# Reviewing a helical minibinder against a CheW-like domain

The starting design was a 63-residue minibinder with two helices joined by a loop, set against a bacterial CheW-like domain-containing protein.

Target sequence: MMDAEGAHGSFGLNLLLFSVGGVSFGVDAEQVEGTLAWQGDGTDDPAWFHRELGYAGETVAYRAPSVLMIRTGEARGYRVIIDQMEDVAGIAAADVRPFPPLVEPFALRKGMWGIVVKGDRMILLVDFQRLLRERRVVDAHMEVTSNDDI

Starting binder: SKLEEMEPEVRKELAEFVLSYKSPKLREQAKKVQEVLVGIPIAVFKYLEKEAEEKNGKKGKKN

In silico complex, binder last:
Amino acid sequence: MMDAEGAHGSFGLNLLLFSVGGVSFGVDAEQVEGTLAWQGDGTDDPAWFHRELGYAGETVAYRAPSVLMIRTGEARGYRVIIDQMEDVAGIAAADVRPFPPLVEPFALRKGMWGIVVKGDRMILLVDFQRLLRERRVVDAHMEVTSNDDI
Amino acid sequence: SKLEEMEPEVRKELAEFVLSYKSPKLREQAKKVQEVLVGIPIAVFKYLEKEAEEKNGKKGKKN
């Protein structure tokens, strides 16, 4: 666990990097329980990353898809298909920048919490647990609405 | 005209984000990031247009 290290001193982030639709992302490696190559069939219906983020109206071609297994605190984790997965990279937490004010509300609702620029790469930081919380709130609301149609 | 009503402040802020980076490669990525995160240009425009009209408390009046 990195809680004490992340709260004090010179601390960094270990990001699992990936790209989808020409955009680079990083997720805290501690959120990831495991990874698998995508083989076209799974026992559960993994979510496609671009759909989870709501890439508007575009078909996104996956070139080297992998499945991330995300820690959720539940027995079965959340599974998401990402593209072009790379090795874990260390990033200084101080290098994280906030989104511009116009963009920030959209980013936060999609679980994006910051931007890191590393060389000539702009990397969006993904918090899948935030993304899942936002979706659970929406799903619970829709189920209640459906049950109360009468 | 929906996109044009969004243009004044939205375009300026989006342009400033892109131009804040010196590298052409970073500028291209900043544009792409805005495309992905802002998402549906028409849907965003519709929301901003309706919110602007409601915030002004008047129909059809420009700021």
């Amino acid at each position: 666990m990195m809680d004490a290290e992340g709260a004090h001193g010179s601390f960094g982030l270990n990001l699992l990097l990936f790209s989808v639709g020409g955009v680079s992302f990083g997720v805290d490696a501690e959120q990831v329980e495991g990874t698998l190559a995508w083989q076209g069939d799974g026992t559960d219906d993994p979510a496609w990353f671009h759909r989870e983020l709501g890439y508007a109206g575009e078909t996104v071609a996956y070139r080297a898809p992998s499945v991330l297994m995300i820690r959720t605190g539940e027995a079965r984790g959340y599974r998401v298909i990402i593209d072009q997965m790379e090795d874990v990279a260390g990033i200084a937490a101080a290098d994280v920048r906030p989104f511009p004010p116009l963009v920030e509300p959209f980013a936060l609702r999609k679980g994006m919490w910051g931007i890191v620029v590393k060389g000539d790469r702009m990397i969006l930081l993904v918090d899948f647990q935030r993304l899942l919380r936002e979706r659970r709130v929406v799903d619970a609301h829709m189920e209640v609405t459906s049950n109360d149609d009468i | 005209s929906k996109l044009e009503e969004m243009e004044p402040e939205v375009r300026k802020e989006l342009a400033e984000f892109v131009l804040s980076y010196k590298s052409p490669k970073l500028r291209e990525q900043a544009k792409k990031v805005q495309e992905v995160l802002v998402g549906i240009p028409i849907a965003v425009f519709k929301y901003l247009e309706k919110e602007a009209e409601e915030k002004n408390g008047k129909k059809g009046k420009k700021n």

All structures and binding effects described here were computed, and none were measured.

On the binder's first helix, V10, E13 and L14 gathered around target L102, while F17 lay against target P100, I115 and M122. Binder Y21, in the loop, touched target V117 and M122. The second helix ran from target D120 and R121 across M122 and L124 toward F99 and V103.

Each step was made on the best design so far, called the template, and compared with it. Replacements always refer to binder residues.

## Step 1: L26M + Q29E

Early in the second helix, L26 touched target V117, D120 and R121, and Q29 hydrogen-bonded to the backbone of target D120 and M122. Following L26M + Q29E, the complex showed impaired predicted binding.

M26 traded R121 for M122, and E29 lost the bond to D120. Glutamate lacks glutamine's amide donor and brings negative charge near an aspartate, which may explain the loss, although the replacements were not separated.

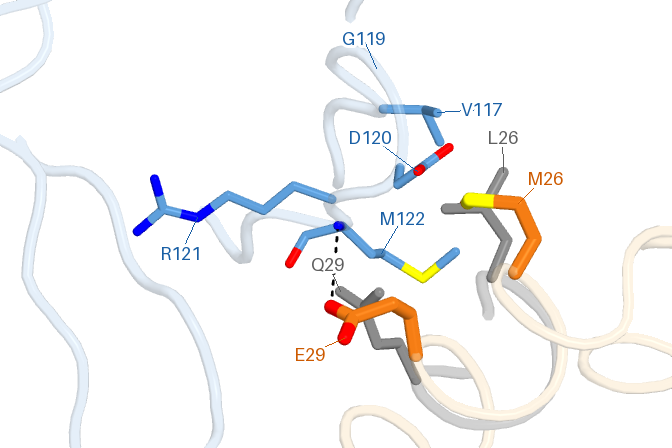
L26M + Q29E beside target V117 and G119 to M122, with old side chains in gray, new ones in orange and target residues in blue. Dashes in these pictures mark polar contacts in a single prediction; only those that persist from model to model count as bonds in the text.

## Step 2: Q29V

Besides its backbone hydrogen bonds, Q29 rested against target R121 and M122. The predicted effect of Q29V on binding was unfavorable.

V29 kept only a contact with M122. A short, nonpolar side chain cannot form those bonds, which was probably the cost.

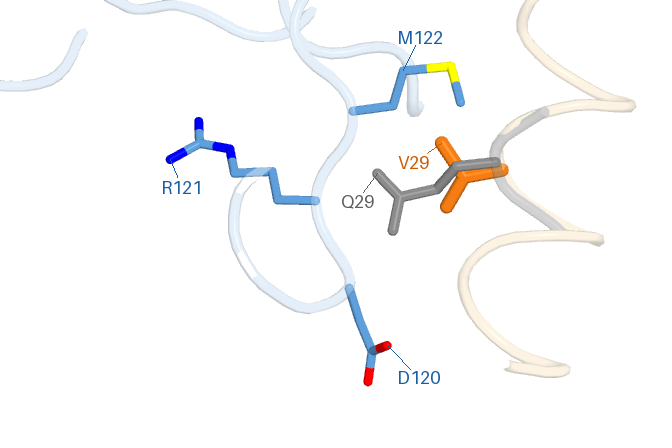
Q29V with target D120, R121 and M122.

## Step 3: V38R

V38, midway along the second helix, only grazed target V103 and F106. The modelled complex suggested that V38R tightened binding, and this variant became the template.

R38 made no lasting contact itself, but the binder settled differently. Binder M6 reached target F106, and E13 reached target P100 and P101, while binder Q29, K32 and L37 lost some packing. The benefit was probably indirect, through the new seating.

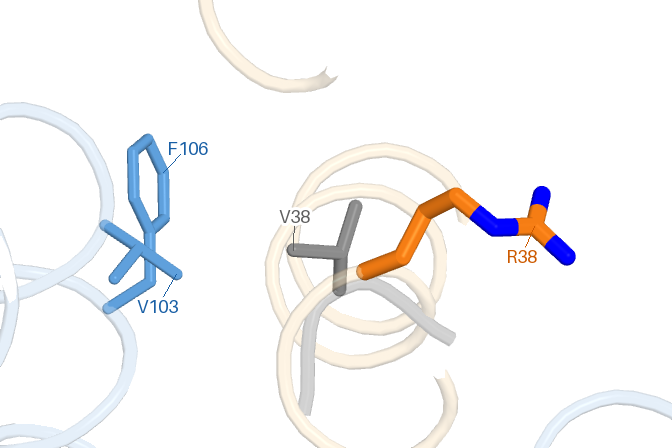
V38R with target V103 and F106.

## Step 4: L26G

In the new template, L26 lay against target V117 and D120. Modelled with the target, the L26G variant appeared to be a weaker binder.

G26 hardly reached the target. Binder S23 gained a hydrogen bond to target D120, but binder K25 lost its salt bridge there. Glycine likely cost both nonpolar packing and helix stability.

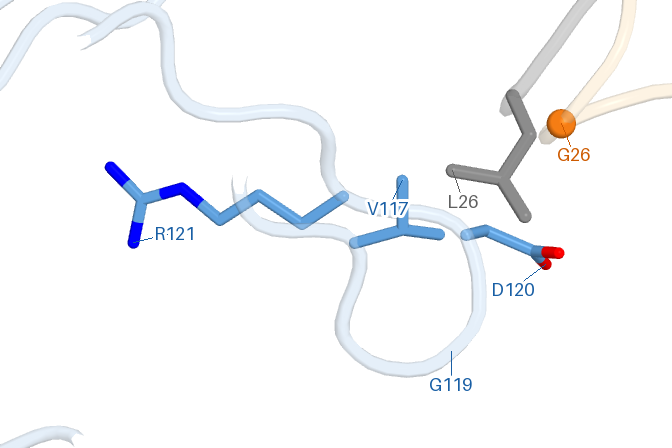
L26G with target V117, G119, D120 and R121.

## Step 5: Y47Q + E54D

Late in the second helix, Y47 touched target V138, while E54 had no persistent partner. Following Y47Q + E54D, predicted binding was greatly impaired.

Neither new residue engaged the target, and the binder moved, breaking the hydrogen bond from its E13 to the target V103 backbone. Losing the ring may have mattered, but so may aspartate's poorer fit in a helix.

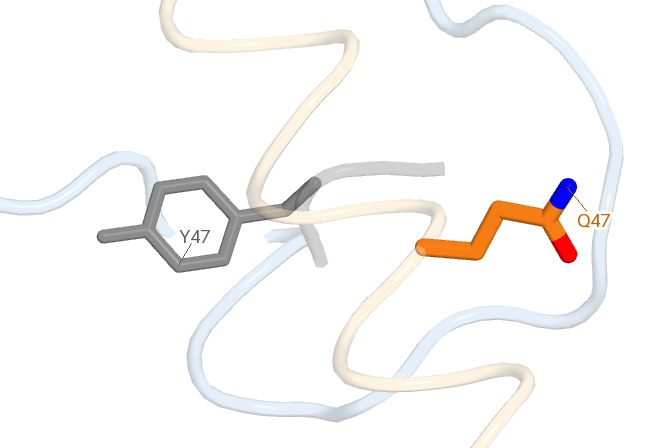
Y47Q, with the old binder laid onto the new pose and no target residue near enough to draw.

## Step 6: A30W

A30, on the second helix, sat against target M122. The computed effect of A30W on binding was strongly unfavorable.

The variant could not be placed reliably on the target, so its contacts were unknown. Most likely the space beside M122 was too tight for an indole ring.

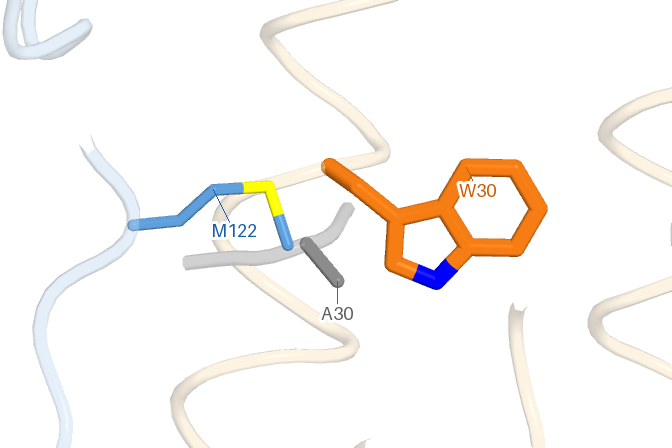
A30W with target M122.

## Step 7: E13R

On the first helix, E13 lay along target P100, P101 and L102 and hydrogen-bonded to the backbone of L102 and V103. The model suggested that E13R loosened binding.

R13 retained only a contact with L102. A carboxylate can accept hydrogen bonds from exposed backbone NH groups, whereas arginine is a donor, so the replacement probably removed an anchor.

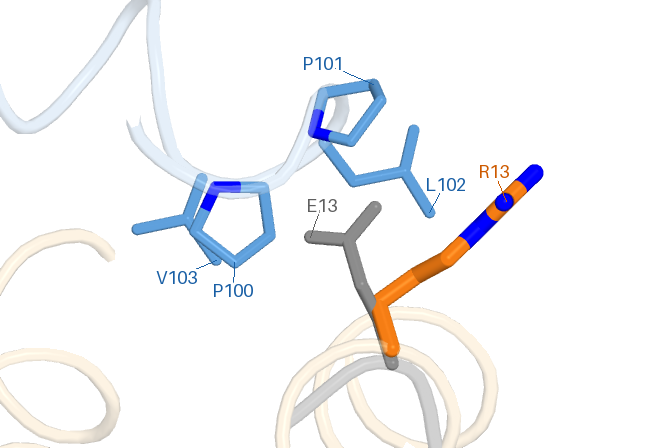
E13R with target P100, P101, L102 and V103.

## Step 8: Y21F + I40Q

Y21, in the loop, touched target V117 and M122, and I40, on the second helix, touched target F106 and M112. In the modelled complex, the Y21F + I40Q variant seemed to bind more weakly.

F21 kept both partners and added target R97, whereas Q40 merely brushed target G54. The binder moved, and its E13 lost the bond to target V103. A polar amide at a nonpolar site was the likelier cause, though it was not tested alone.

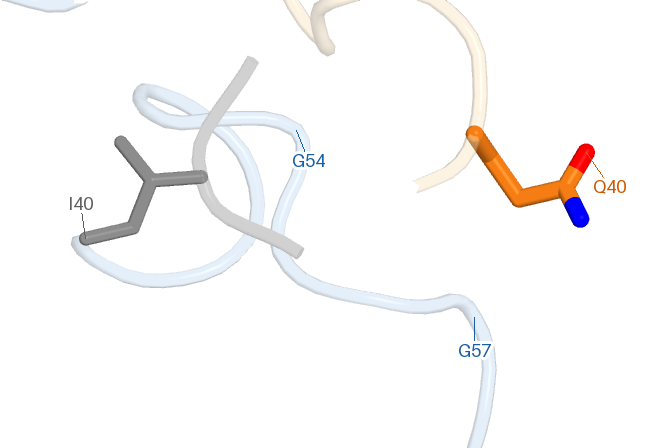
I40Q near target G54 and G57, with the old binder laid onto the new pose.

## Step 9: P41Y + F45M

P41 touched target V103 and F106, and F45, a helical turn later, also touched F106. Following P41Y + F45M, the complex showed improved predicted binding, and both replacements entered the template.

Y41 and M45 each met F106. Binder V10 and L14 gained contact with target V103, while binder M6 left F106 and K25 lost its salt bridge to target D120. Removing a proline may have steadied the helix, or flexible methionine may have fitted F106 better.

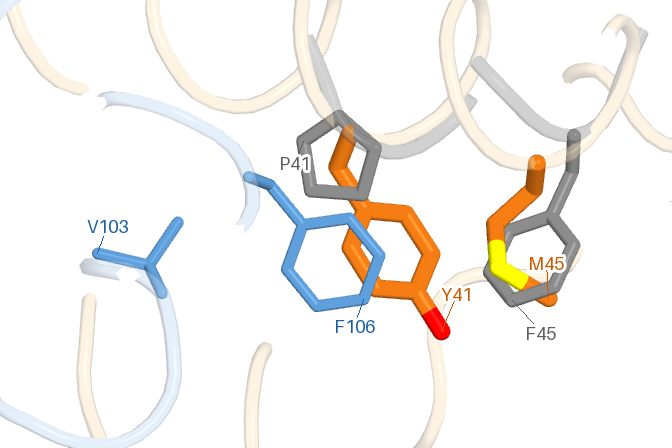
P41Y + F45M with target V103 and F106.

## Step 10: E13D + V44I

E13 still bonded to the target backbone at L102 and V103, and V44, on the second helix, touched target F106, R109 and K110. The predicted effect of E13D + V44I was unfavorable.

I44 kept the same partners, though binder I40 lost target L53. D13 kept the bond to L102 but not to V103. Aspartate was plausibly too short to make both, although a cost from isoleucine could not be excluded.

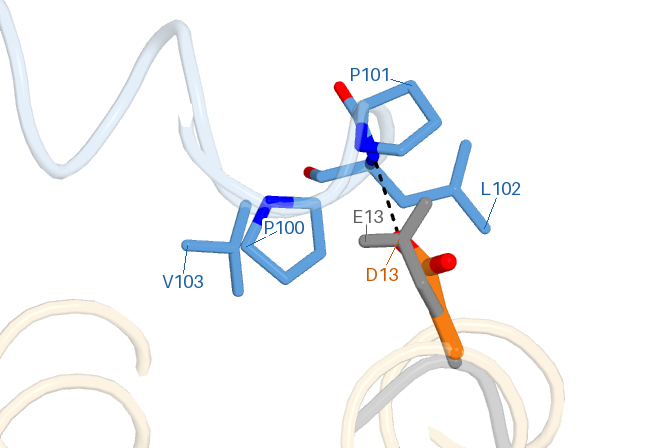
E13D with target P100, P101, L102 and V103.

## Step 11: Y47F

In this template, Y47 only skimmed target R109, E134 and V137. The modelled complex suggested that Y47F left binding essentially unchanged, so the template stayed.

F47 lay against target V137, V138 and H141, and binder E51 also reached H141. The hydroxyl seemed dispensable, and the added contacts brought no evident gain.

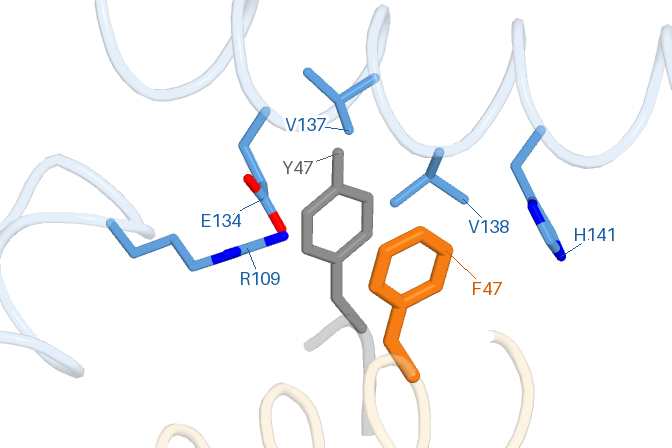
Y47F with target R109, E134, V137, V138 and H141.

## Step 12: E35D + Y47F

E35, on the second helix, had no lasting target partner, and Y47 had only its glancing contacts. As modelled, the E35D + Y47F variant seemed no different as a binder.

F47 again met target V137, V138 and H141, while D35 stayed free. Shortening an acid outside the interface apparently mattered little.

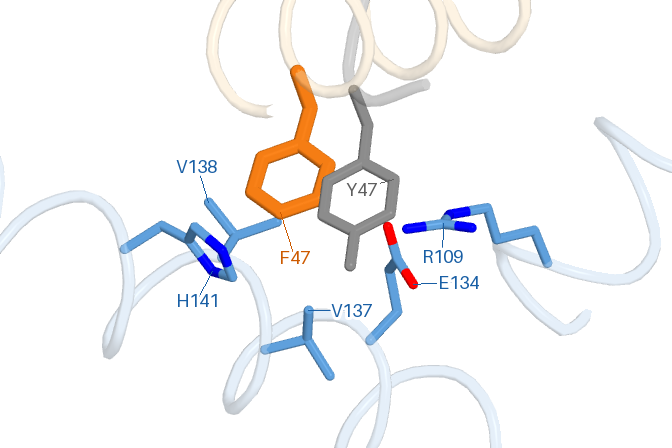
Y47F, from the E35D + Y47F variant, with target R109, E134, V137, V138 and H141.

## Step 13: E51L

E51, far along the second helix, did not engage the target consistently. Following E51L, predicted binding was about the same.

L51 found no partner either, so its nonpolar side chain presumably had nothing to bury against.

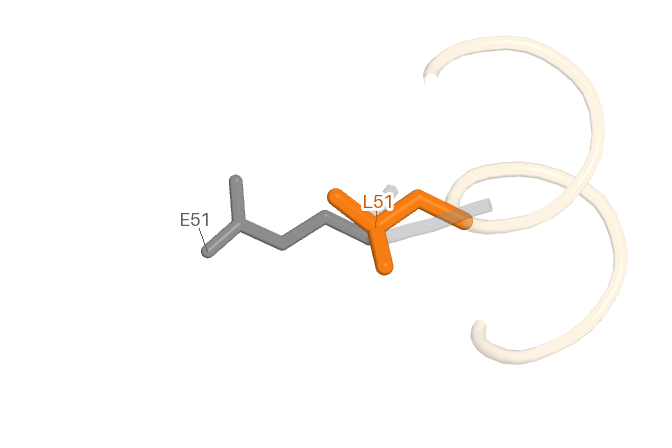
E51L, with no target residue near enough to draw.

## Step 14: A43S + Y47F

A43 lightly touched target G54 and K110, one turn before the loosely engaged Y47. The computed effect of A43S + Y47F was neutral.

S43 settled against G54 and F47 repeated its earlier contacts, while binder K32 lost target G22. Serine was probably small enough to be tolerated here.

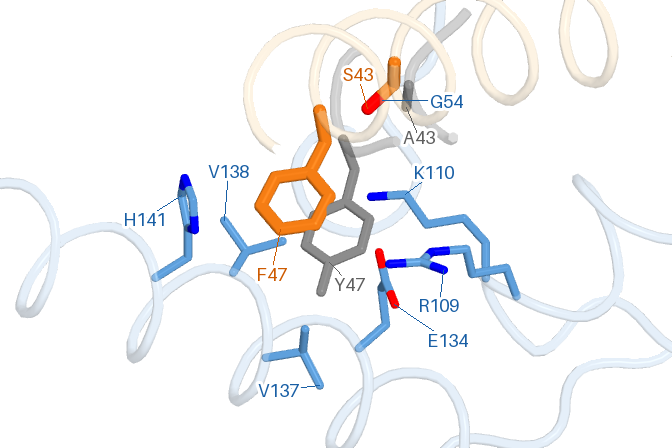
A43S + Y47F with target G54, R109, K110, E134, V137, V138 and H141.

## Step 15: E13M + F17Y

E13 held the target backbone at L102 and V103, while F17, a turn later, lay against target P100, I115 and M122. The model suggested that E13M + F17Y loosened binding.

M13 preserved the packing along P100 to L102 but made neither hydrogen bond, and Y17 lost M122. Either could have contributed, but every replacement of E13 had lost the V103 bond, pointing to a need for glutamate's reach and chemistry.

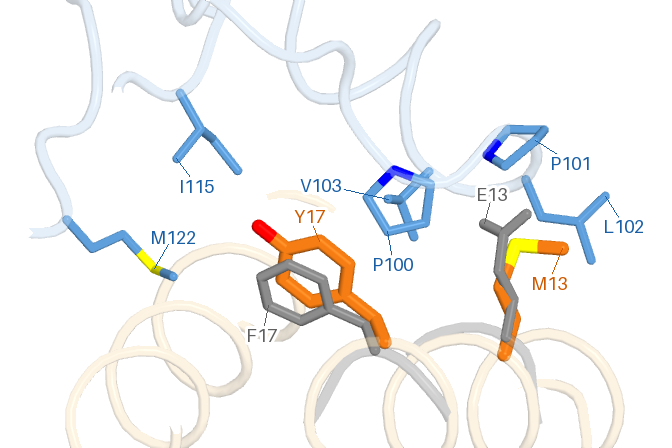
E13M + F17Y with target P100 to V103, I115 and M122.

## Step 16: K2L + L19E

Neither K2, near the N-terminus, nor L19, on the first helix, had a regular target partner. The modelled K2L + L19E variant appeared to bind much as the template did.

Both new residues stayed clear of the target, which likely explained why such different chemistry was tolerated.

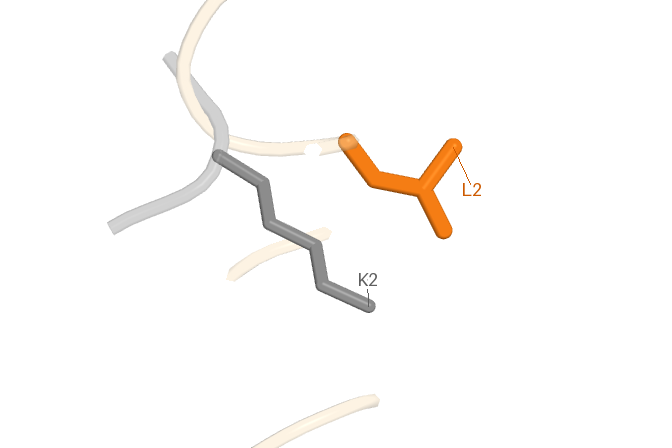
K2L, with no target residue near enough to draw.

## Step 17: Q29R + Q34S

Q29 bonded to the target backbone at D120 and M122, whereas Q34, on the same helix, made no stable contact. Following Q29R + Q34S, predicted binding was essentially unchanged.

S34 remained free. R29 lost the bond to M122 but kept the one to D120, along with packing against R121 and M122. Glutamate and valine had both lost the D120 bond, suggesting that a long hydrogen-bond donor was what this position needed.

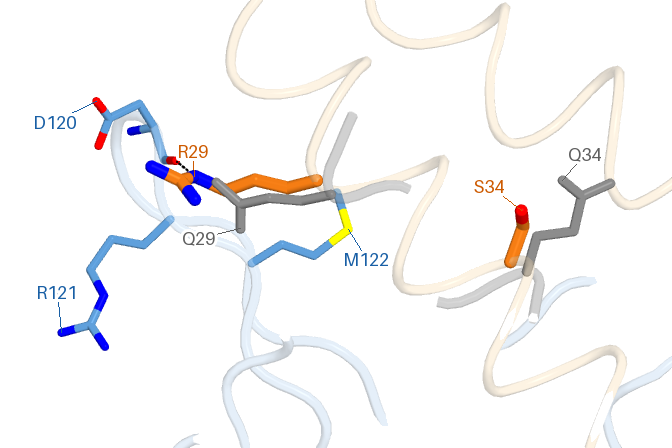
Q29R + Q34S with target D120, R121 and M122.

## Step 18: Y41A

Y41 rested against target F106. The predicted effect of Y41A on binding was neutral, and the template kept its tyrosine.

A41 still touched F106, and binder M6 regained contact there. The tyrosine ring therefore seemed unnecessary for the gain in step 9, leaving proline removal, F45M or both as likely sources.

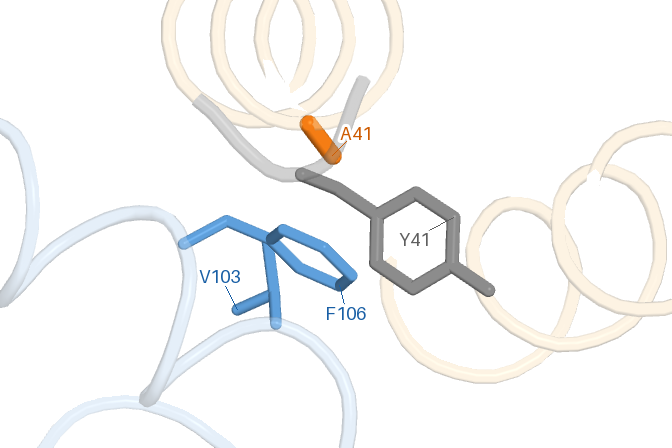
Y41A with target V103 and F106.

## The resulting design: V38R + P41Y + F45M

The best design came from step 9. It was predicted to bind far better than the start, and its interface was modelled with confidence.

Final binder: SKLEEMEPEVRKELAEFVLSYKSPKLREQAKKVQEVLRGIYIAVMKYLEKEAEEKNGKKGKKN

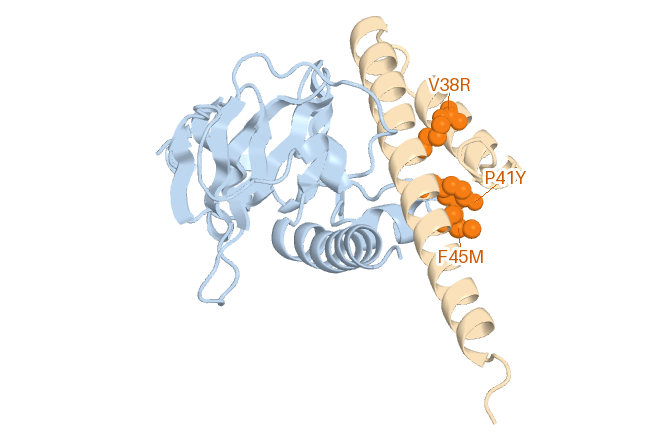
The final complex, with the target in pale blue, the binder in pale orange and side chains that differ from the start as orange spheres.

## What this target wants

The predictions favored two polar anchors to the target backbone. One was glutamate at binder position 13, bonding to target L102 and V103. The other was a long donor at binder position 29, glutamine or arginine, reaching target D120.

Around these, the favored surface was largely nonpolar. Binder F17, Y21, L26, A30 and V33 covered the target patch around V117 and M122, with a small side chain preferred at 30 and leucine preferred over glycine at 26. Binder V10, L14 and L37 met target V103, and binder I40, Y41, V44 and M45 surrounded target F106. Several of these roles rested on modelled contacts or paired replacements only. Arginine was favored over valine at binder position 38, apparently indirectly, and tyrosine or alanine served equally at 41.

The predictions argued against bulk at 30, any of the tested substitutes at 13, and valine at 29. Paired replacements also cast doubt on glutamate at 29, glutamine at 40 or 47, and proline at 41. Changes at binder positions 2, 19, 34, 35, 43 and 51 made little predicted difference, as did extra contact with target V137, V138 and H141.